# Reading a nanobody interface on a putative pterin-4-alpha-carbinolamine dehydratase

The target, a putative pterin-4-alpha-carbinolamine dehydratase: MTDLSQKHCVPCEGGDPPLTEEEEDGLIKKVNGWFLLRDGEHKIRKVFKLKSFKEAMRLVNSIATIAEKEGHHPDIYIFYNKVQIELFTHAVGGLSENDFIMASKIDLI

The starting nanobody: QVQLVESGGGLVQPGGSLRLSCAASGFSLDDKAMYWVRQAPGKGPEWLSHMGAITGTTKYTDSVKGRFTISRDNAKNTLYLQMNSLKPDDTAVYYCVAVDLVDPSLDYWGQGTQVTVSS

Structure prediction before any mutation:
Amino acid sequence: MTDLSQKHCVPCEGGDPPLTEEEEDGLIKKVNGWFLLRDGEHKIRKVFKLKSFKEAMRLVNSIATIAEKEGHHPDIYIFYNKVQIELFTHAVGGLSENDFIMASKIDLI
Amino acid sequence: QVQLVESGGGLVQPGGSLRLSCAASGFSLDDKAMYWVRQAPGKGPEWLSHMGAITGTTKYTDSVKGRFTISRDNAKNTLYLQMNSLKPDDTAVYYCVAVDLVDPSLDYWGQGTQVTVSS
Repeated sequence: MTDLSQKHCVPCEGGDPPLTEEEEDGLIKKVNGWFLLRDGEHKIRKVFKLKSFKEAMRLVNSIATIAEKEGHHPDIYIFYNKVQIELFTHAVGGLSENDFIMASKIDLI
Repeated sequence: QVQLVESGGGLVQPGGSLRLSCAASGFSLDDKAMYWVRQAPGKGPEWLSHMGAITGTTKYTDSVKGRFTISRDNAKNTLYLQMNSLKPDDTAVYYCVAVDLVDPSLDYWGQGTQVTVSS
């Protein structure tokens, strides 16, 4: 069983296909508390509720640094003490393994 | 300056229990992700358990899941590993590790505590 948090994101080429639904179903089991959304371009989402705005920003800044290091960036939504993270890959028009690698790294913060 | 000091190791019979402690100084435990890592003779390090600083997520490798529990006491700035149902294969030096998931050059390791499980 491959530990996704030990992997690194690789650039996706335009025109590469997104993951199949079978691949998505396999990978979602390797991350914690992420929801698969398939009502359009496929993405994964997790919502964190923190004790304070300060703690929400600690999480956001940690995610930002990991994202810069990996070259793969989530959509980040901040609602006071709640942080919603969405991951998908524009270049493929859906989900790639990079999205799940990032989710697994975010789970370890 | 940062220090991690493990204690609580020793000789224990198979099926027994031990609680390891890791006293931290120079930083607050709730500011860093913490791991327990063990190294048995002739083997590479095994990263057993994780506690996220912010997410509160705990994670265990399959070999210890259900037997070991990571916890912390912020008032004492101390991390714990409760080890139950110990097996001879658990014999190793146990380290606590403070990991900066953003910059791994900032990882700090304790000196380790020996656990020996034998009849």

The site includes the target's last residues (D107, L108, I109), a helical stretch running through R58, L59, I66 and K69, the strand residue F48, the loop residue N32, and the start of the chain (M1, S5, Q6). Numbering is sequential along each chain and follows no antibody scheme.

All structures and outcomes here are computed, and none is measured in an experiment. Each variant makes substitutions in the parent, the best binder so far, and replaces it only if predicted to improve on it. The first parent is the starting nanobody, which has no reliably modelled position on the target.

## CDR3 near target Q6, CDR2 near the target's tail

Which direction does binding move with P104R, in CDR3?

Prediction: upward. The binder now settles into a pose, with its R104 just grazing target Q6. So light a contact does not explain the gain, though removing a proline may also change the loop's shape. This variant becomes the parent.

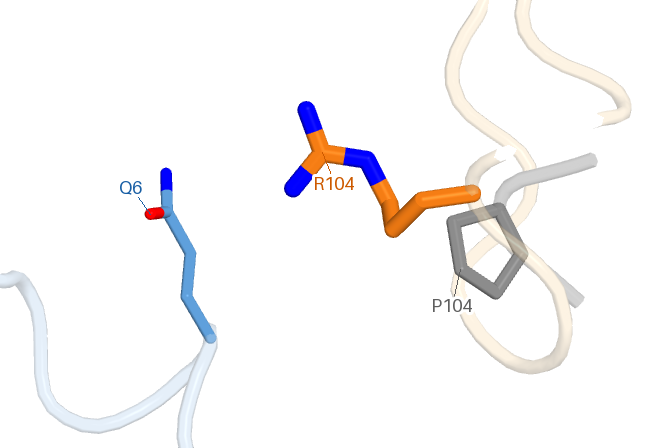
P104R beside target Q6, with the old binder laid onto the new pose; in close-ups the old side chain is gray, the new one orange and target residues blue. Only one of the repeated predictions is pictured each time, with dashes for its possible hydrogen bonds; the text counts only contacts that most of the models share.

Is the I54V variant, altered in CDR2, worse at binding than the parent?

Prediction: no, they are comparable. Valine rests against target R58, L59 and I109 just as isoleucine does, and binder H50 gains a hydrogen bond to the backbone of target L108. A slightly smaller branched hydrocarbon seems able to cover the same patch. The parent keeps I54.

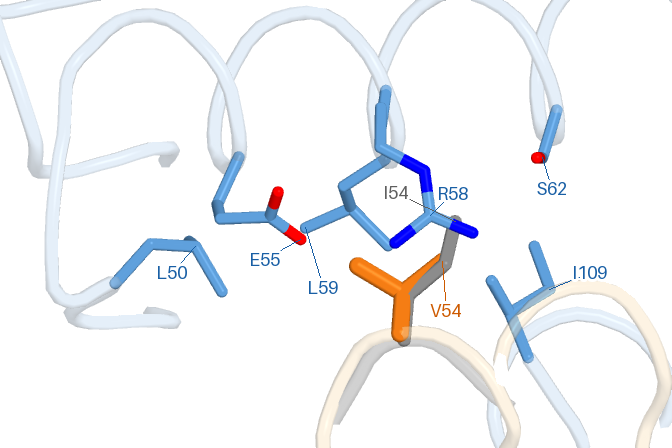
I54V among target L50, E55, R58, L59, S62 and I109.

Would G52Y, also in CDR2, compromise the binder's hold on the target?

Prediction: yes, severely. The parent's G52 lies just within reach of target L108 and I109, and with tyrosine the binder can no longer be placed reliably. Glycine has no side chain, so the likely reading is that a large ring finds no room here.

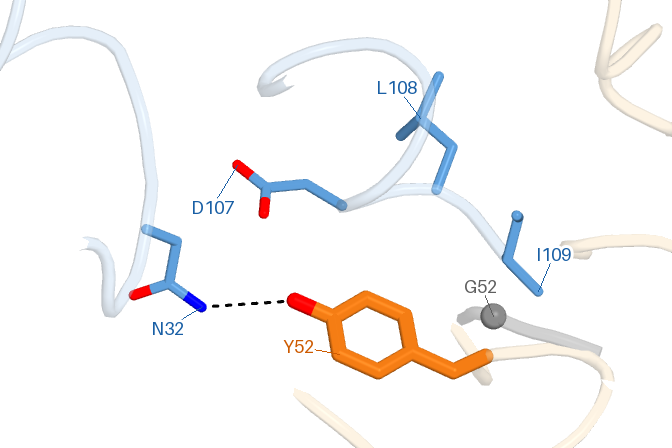
G52Y with target N32, D107, L108 and I109.

## The loops around target R58, Q6 and I66

Is D31E, in CDR1, worth making?

Prediction: not for binding, where no change is expected. Binder D31 forms a salt bridge with target R58, while the longer glutamate keeps the charge but only brushes that arginine. Losing the bridge has no evident cost, and D31 stays.

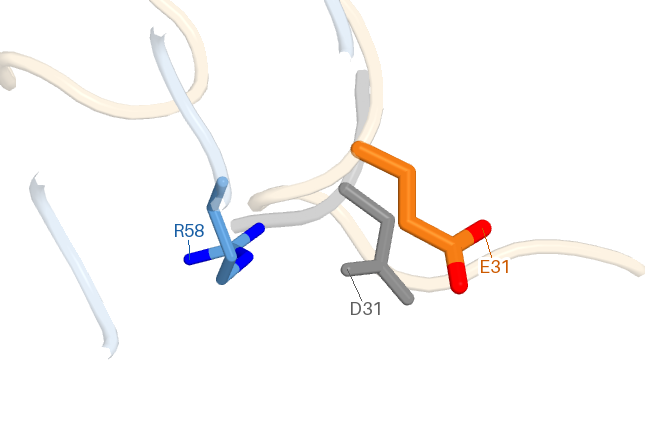
D31E next to target R58.

Which way does binding move with R104S, in CDR3?

Prediction: downward. The arginine's faint contact with target Q6 goes, and the whole pose becomes uncertain. In this parent, arginine apparently supplies something that serine cannot, but the contacts do not reveal what.

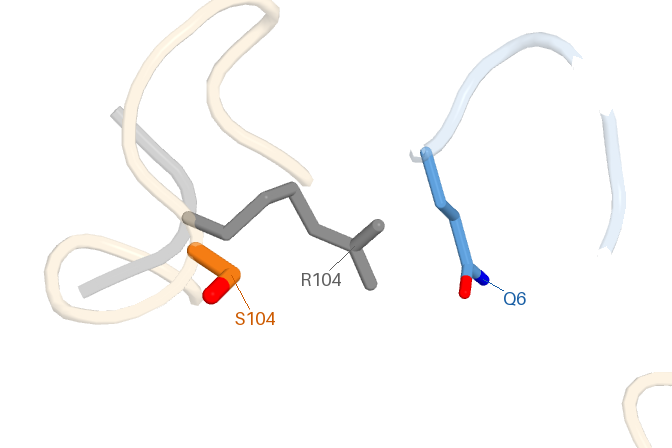
R104S near target Q6, with the variant laid onto the parent's pose.

Does a variant combining T57N in CDR2 with R104P in CDR3 bind worse than the parent?

Prediction: yes, worse. The parent's T57 skims target N32 and its R104 skims target Q6, whereas the variant has no dependable pose. R104P undoes the earlier gain and could account for the drop, so this says little about asparagine at 57.

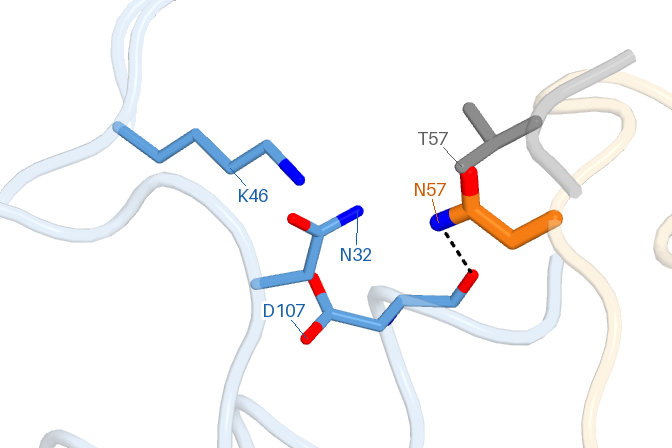
T57N, from the variant that also carries R104P, with target N32, K46 and D107.

Would D31S, in CDR1, loosen the binder's hold?

Prediction: unlikely; the hold probably stays the same. Serine gives up both the charge and the salt bridge, leaving a marginal contact with target R58. Together with D31E, this suggests that the bridge from binder position 31 is dispensable. The parent is unchanged.

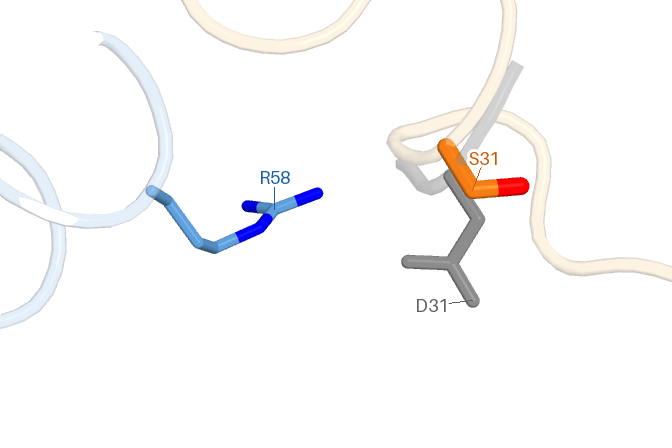
D31S next to target R58.

Is there anything to gain from L101F, in CDR3?

Prediction: no change in binding is expected. Binder L101 sits against target I66, L108 and I109, a nonpolar cluster well suited to leucine. Phenylalanine keeps those partners and reaches target S62, while binder D103 gains a salt bridge with target K69. The added contacts bring no net benefit, so L101 stays.

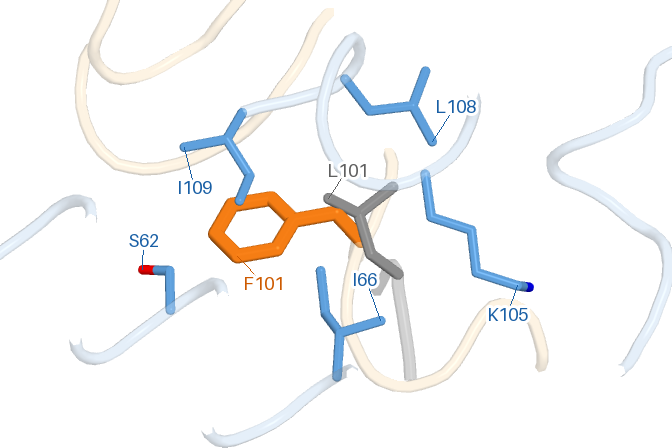
L101F among target S62, I66, K105, L108 and I109.

## Around target L108, K69 and F48

Which direction does binding take with G52A, in CDR2?

Prediction: upward. Where glycine only approaches target L108 and I109, alanine's methyl group nestles against L108. Set beside G52Y, this suggests a small space that takes a methyl but not a ring. Alanine may also steady the loop by restricting its backbone. G52A joins P104R in the parent.

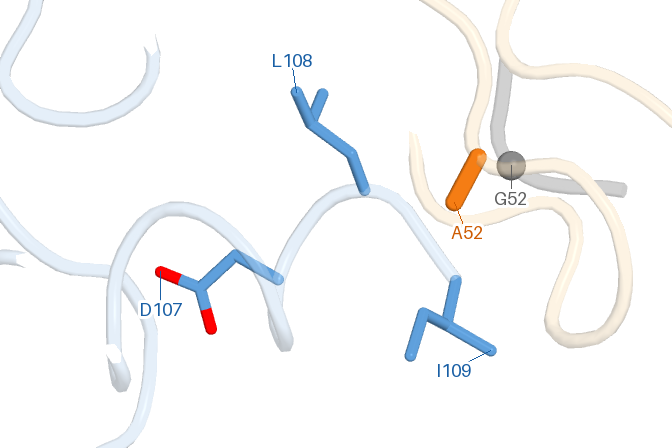
G52A with target D107, L108 and I109.

Is a variant with Y35N in CDR1 and V102W in CDR3 a poorer binder than the parent?

Prediction: yes, poorer. Binder V102 meets only target K69, while tryptophan spreads across T65, I66 and K69 and makes a backbone hydrogen bond to K69. Binder H50 also gains a hydrogen bond to the backbone of target L108, and binder A52 meets target I109.

However, asparagine loses the contact that binder Y35 has with target L108. Binder A33 leaves that leucine too, A53 loses its backbone hydrogen bond to it, and R104 slips off target Q6. The losses around L108 may outweigh the gains, though neither substitution can be blamed alone.

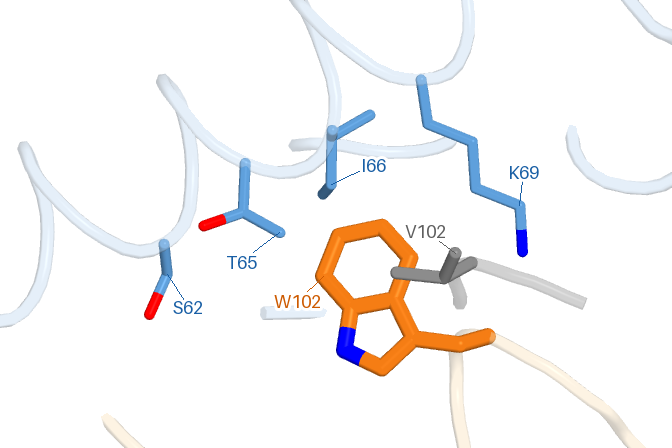
V102W, from the variant that also carries Y35N, with target S62, T65, I66 and K69.

Would T57I, in CDR2, compromise the hold on the target?

Prediction: unlikely; the hold would probably tighten. Threonine only skims target N32, whereas isoleucine lies against target F48. Trading a hydroxyl for more hydrocarbon plausibly suits that aromatic ring. Binder K59 takes up contact with target N32, although binder I54 leaves target L59. T57I is carried forward.

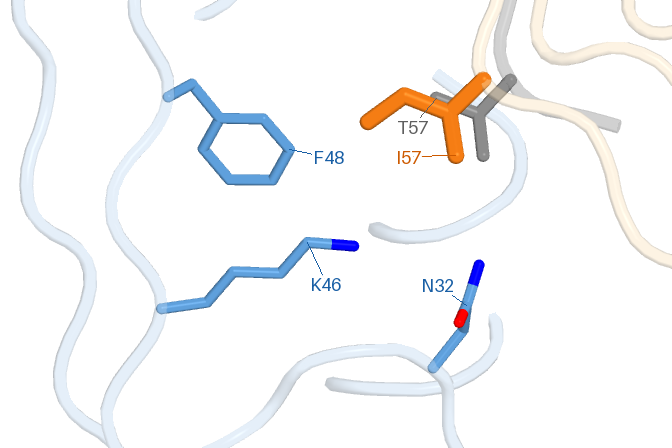
T57I with target N32, K46 and F48.

Is it worth pairing I54Q in CDR2 with V102L in CDR3?

Prediction: not for binding, which should stay level. Glutamine keeps isoleucine's contacts with target R58 and I109 and hydrogen-bonds to target S62, but loses the backbone bond to I109. Leucine at binder position 102 extends from target K69 to T65 and I66.

Elsewhere, binder T55 and K59 gain hydrogen bonds to the backbones of target I109 and K30, respectively. Binder D30 loses its backbone bond to target R58, and binder A53 loses its own to I109. The exchanges may roughly cancel, and neither substitution is adopted here.

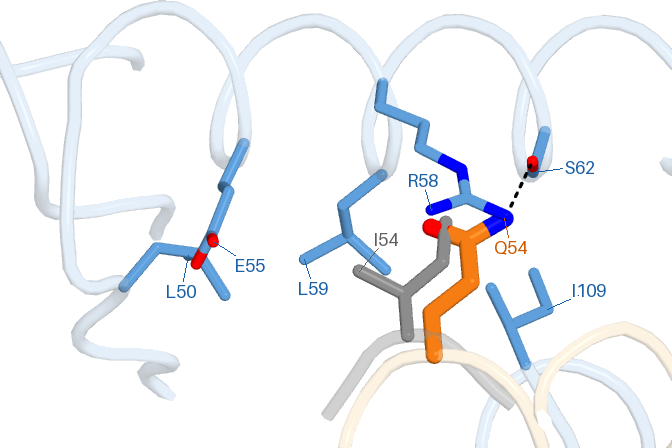
I54Q, from the variant that also carries V102L, among target L50, E55, R58, L59, S62 and I109.

Where does binding go with A53L, in CDR2?

Prediction: downward. Binder A53 pairs its backbone with those of target L108 and I109. Leucine keeps the hydrogen bond to L108 but trades the other for nonpolar contact with I109. Binder I54 regains target L59, while binder I57 loses target F48. The extra bulk probably nudges the loop out of its fit.

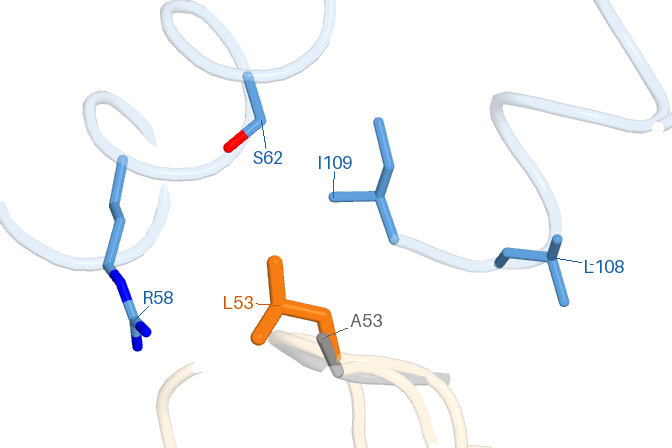
A53L with target R58, S62, L108 and I109.

## The three loops and the two ends of the target chain

Does the CDR3 pair L101W and R104K bind worse than the parent?

Prediction: yes, far worse. In the parent, L101 meets target I66, L108 and I109, while R104 now hydrogen-bonds to target S5 and leans on Q6. The variant has no trustworthy pose. Tryptophan may overfill a space that tolerates phenylalanine, or lysine may be a poor stand-in for arginine; the pair cannot separate these possibilities.

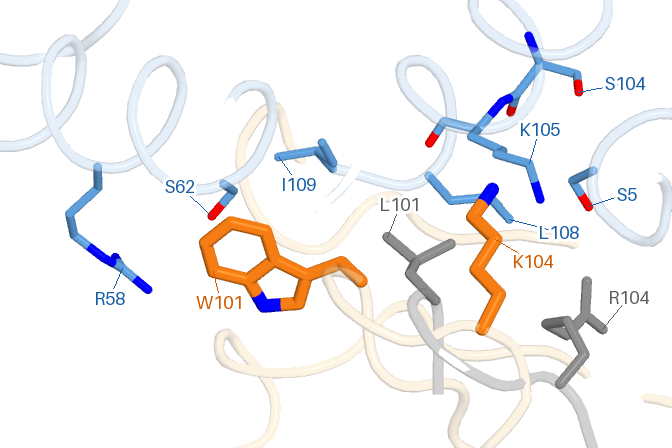
L101W and R104K with target S5, R58, S62, S104, K105, L108 and I109, the variant laid onto the parent's pose.

Would V102L together with R104P, both in CDR3, weaken the hold?

Prediction: unlikely; it would probably tighten. Binder position 102 swaps valine's nonpolar contact with target K69 for a backbone hydrogen bond to it. Proline gives up arginine's hydrogen bond to target S5 and contact with Q6, and instead rests against S5 and L108.

The binder shifts more widely too. Its D30 gains a salt bridge with target R58, and its I54 and T55 meet target L59. Its Y35 and H50 leave target L108, and its L101 leaves target I66.

Neither substitution earns the credit alone. Since proline at 104 fares worse than arginine in the starting background, its value seems to depend on the rest of the binder. Both substitutions enter the parent.

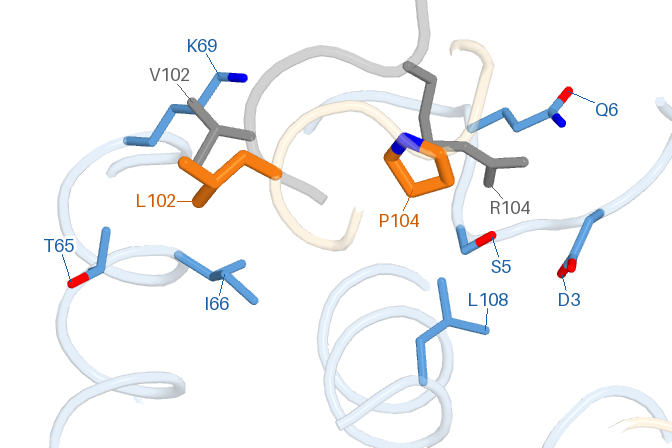
R104P and V102L with target D3, S5, Q6, T65, I66, K69 and L108.

Are A52G and I54G, made together in CDR2, worthwhile?

Prediction: no; binding is expected to fall sharply. The parent's A52 sits lightly beside target D107, L108 and I109. Its I54 covers target R58, L59 and I109 and shares a backbone hydrogen bond with I109. With two glycines, no clear pose remains. The pair removes nonpolar surface and probably loosens the loop, though each glycine's share is unknown.

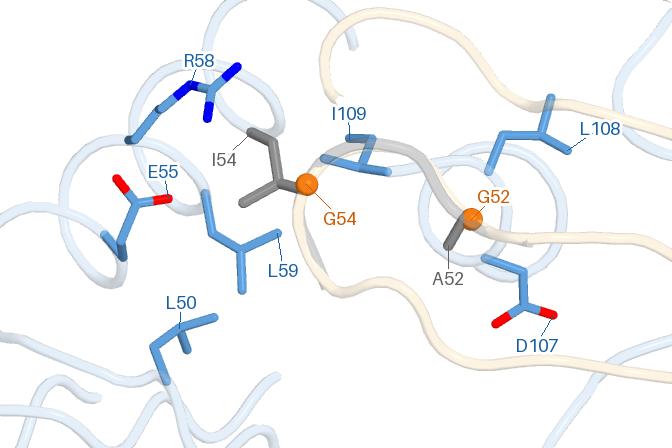
I54G and A52G with target L50, E55, R58, L59, D107, L108 and I109, the variant laid onto the parent's pose.

Which direction does binding move with L106I and D107E, in the binder's CDR3?

Prediction: upward. Neither leucine nor isoleucine at 106 has a lasting target contact. Nor does the binder's D107, and the longer glutamate only just reaches target M1 and Q6. These contacts hardly explain the gain, which might come through loop shape and cannot be assigned to either substitution. Both are carried forward.

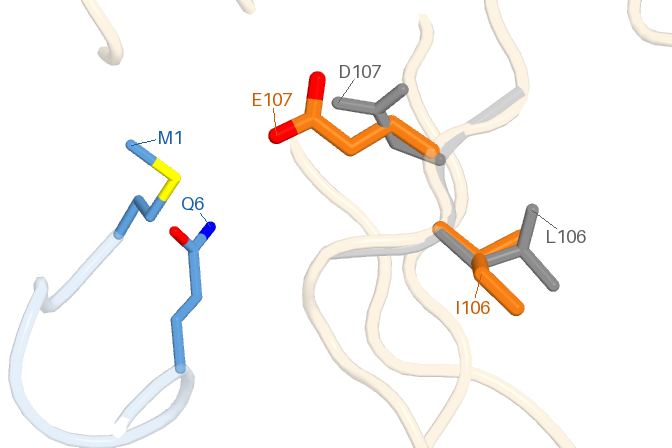
Binder D107E and L106I with target M1 and Q6.

Is the S105R variant, altered in CDR3, worse at binding than the parent?

Prediction: no, they are about equal. Serine grazes target Q6 and the longer arginine lies against it more fully, but more contact at this edge brings no apparent reward. S105 stays.

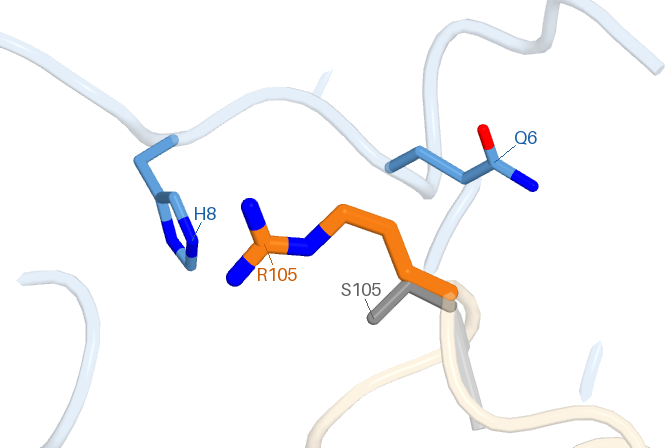
S105R with target Q6 and H8.

Would S28A, in CDR1, compromise the hold?

Prediction: unlikely; it probably stays the same. Neither serine nor alanine keeps a contact with the target, so the hydroxyl appears to matter little to the interface. The parent keeps S28.

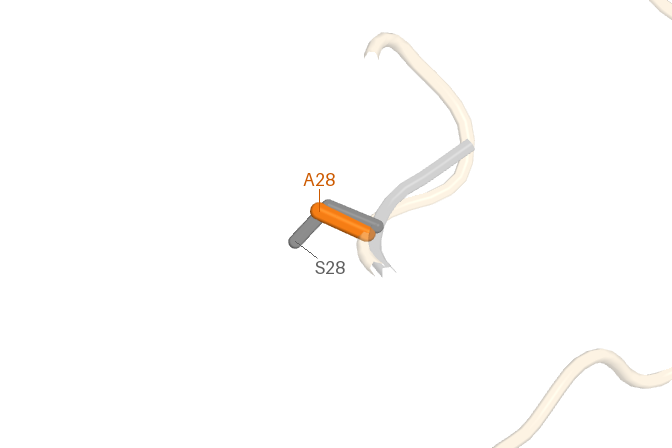
S28A, with no target residue close enough to be drawn.

## The whole interface

The best design overall is the last parent: QVQLVESGGGLVQPGGSLRLSCAASGFSLDDKAMYWVRQAPGKGPEWLSHMAAITGITKYTDSVKGRFTISRDNAKNTLYLQMNSLKPDDTAVYYCVAVDLLDPSIEYWGQGTQVTVSS

It differs from the start by G52A, T57I, V102L, L106I and D107E, with position 104 back at proline. It has a confidently modelled interface and is predicted to bind far better than the starting nanobody.

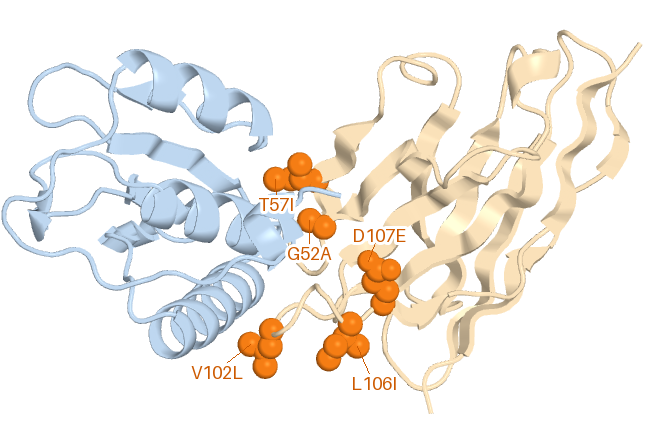
The final complex, with the target pale blue, the binder pale orange and the side chains that differ from the start as orange spheres.

The predictions favor a binder that closes around target L108 and I109. Binder A53, I54 and T55 hydrogen-bond to them backbone to backbone, while binder A33, H50, L101 and P104 surround L108. In CDR2, they favor alanine at 52 and 53, isoleucine or valine at 54 against target R58, L59 and I109, and isoleucine at 57 against target F48.

In CDR3, leucine or phenylalanine serves at 101. The favored pairs are L102, whose backbone bonds to target K69, with P104, and I106 with E107. At the edges, binder D30 and D31 form salt bridges with target R58, though the bridge from 31 looks optional in the earlier parent where it is tested. Binder Y35 and W47 cover target M1, and binder K59 meets target N32.

The predictions disfavor tyrosine at binder position 52, leucine at 53, glycines at both 52 and 54 and, in an early parent, serine at 104. They also count against Y35N with V102W and L101W with R104K, each judged only as a pair. Above all, they favor side chains that fit snugly around the target's last two residues and leave the backbone hydrogen bonds there intact.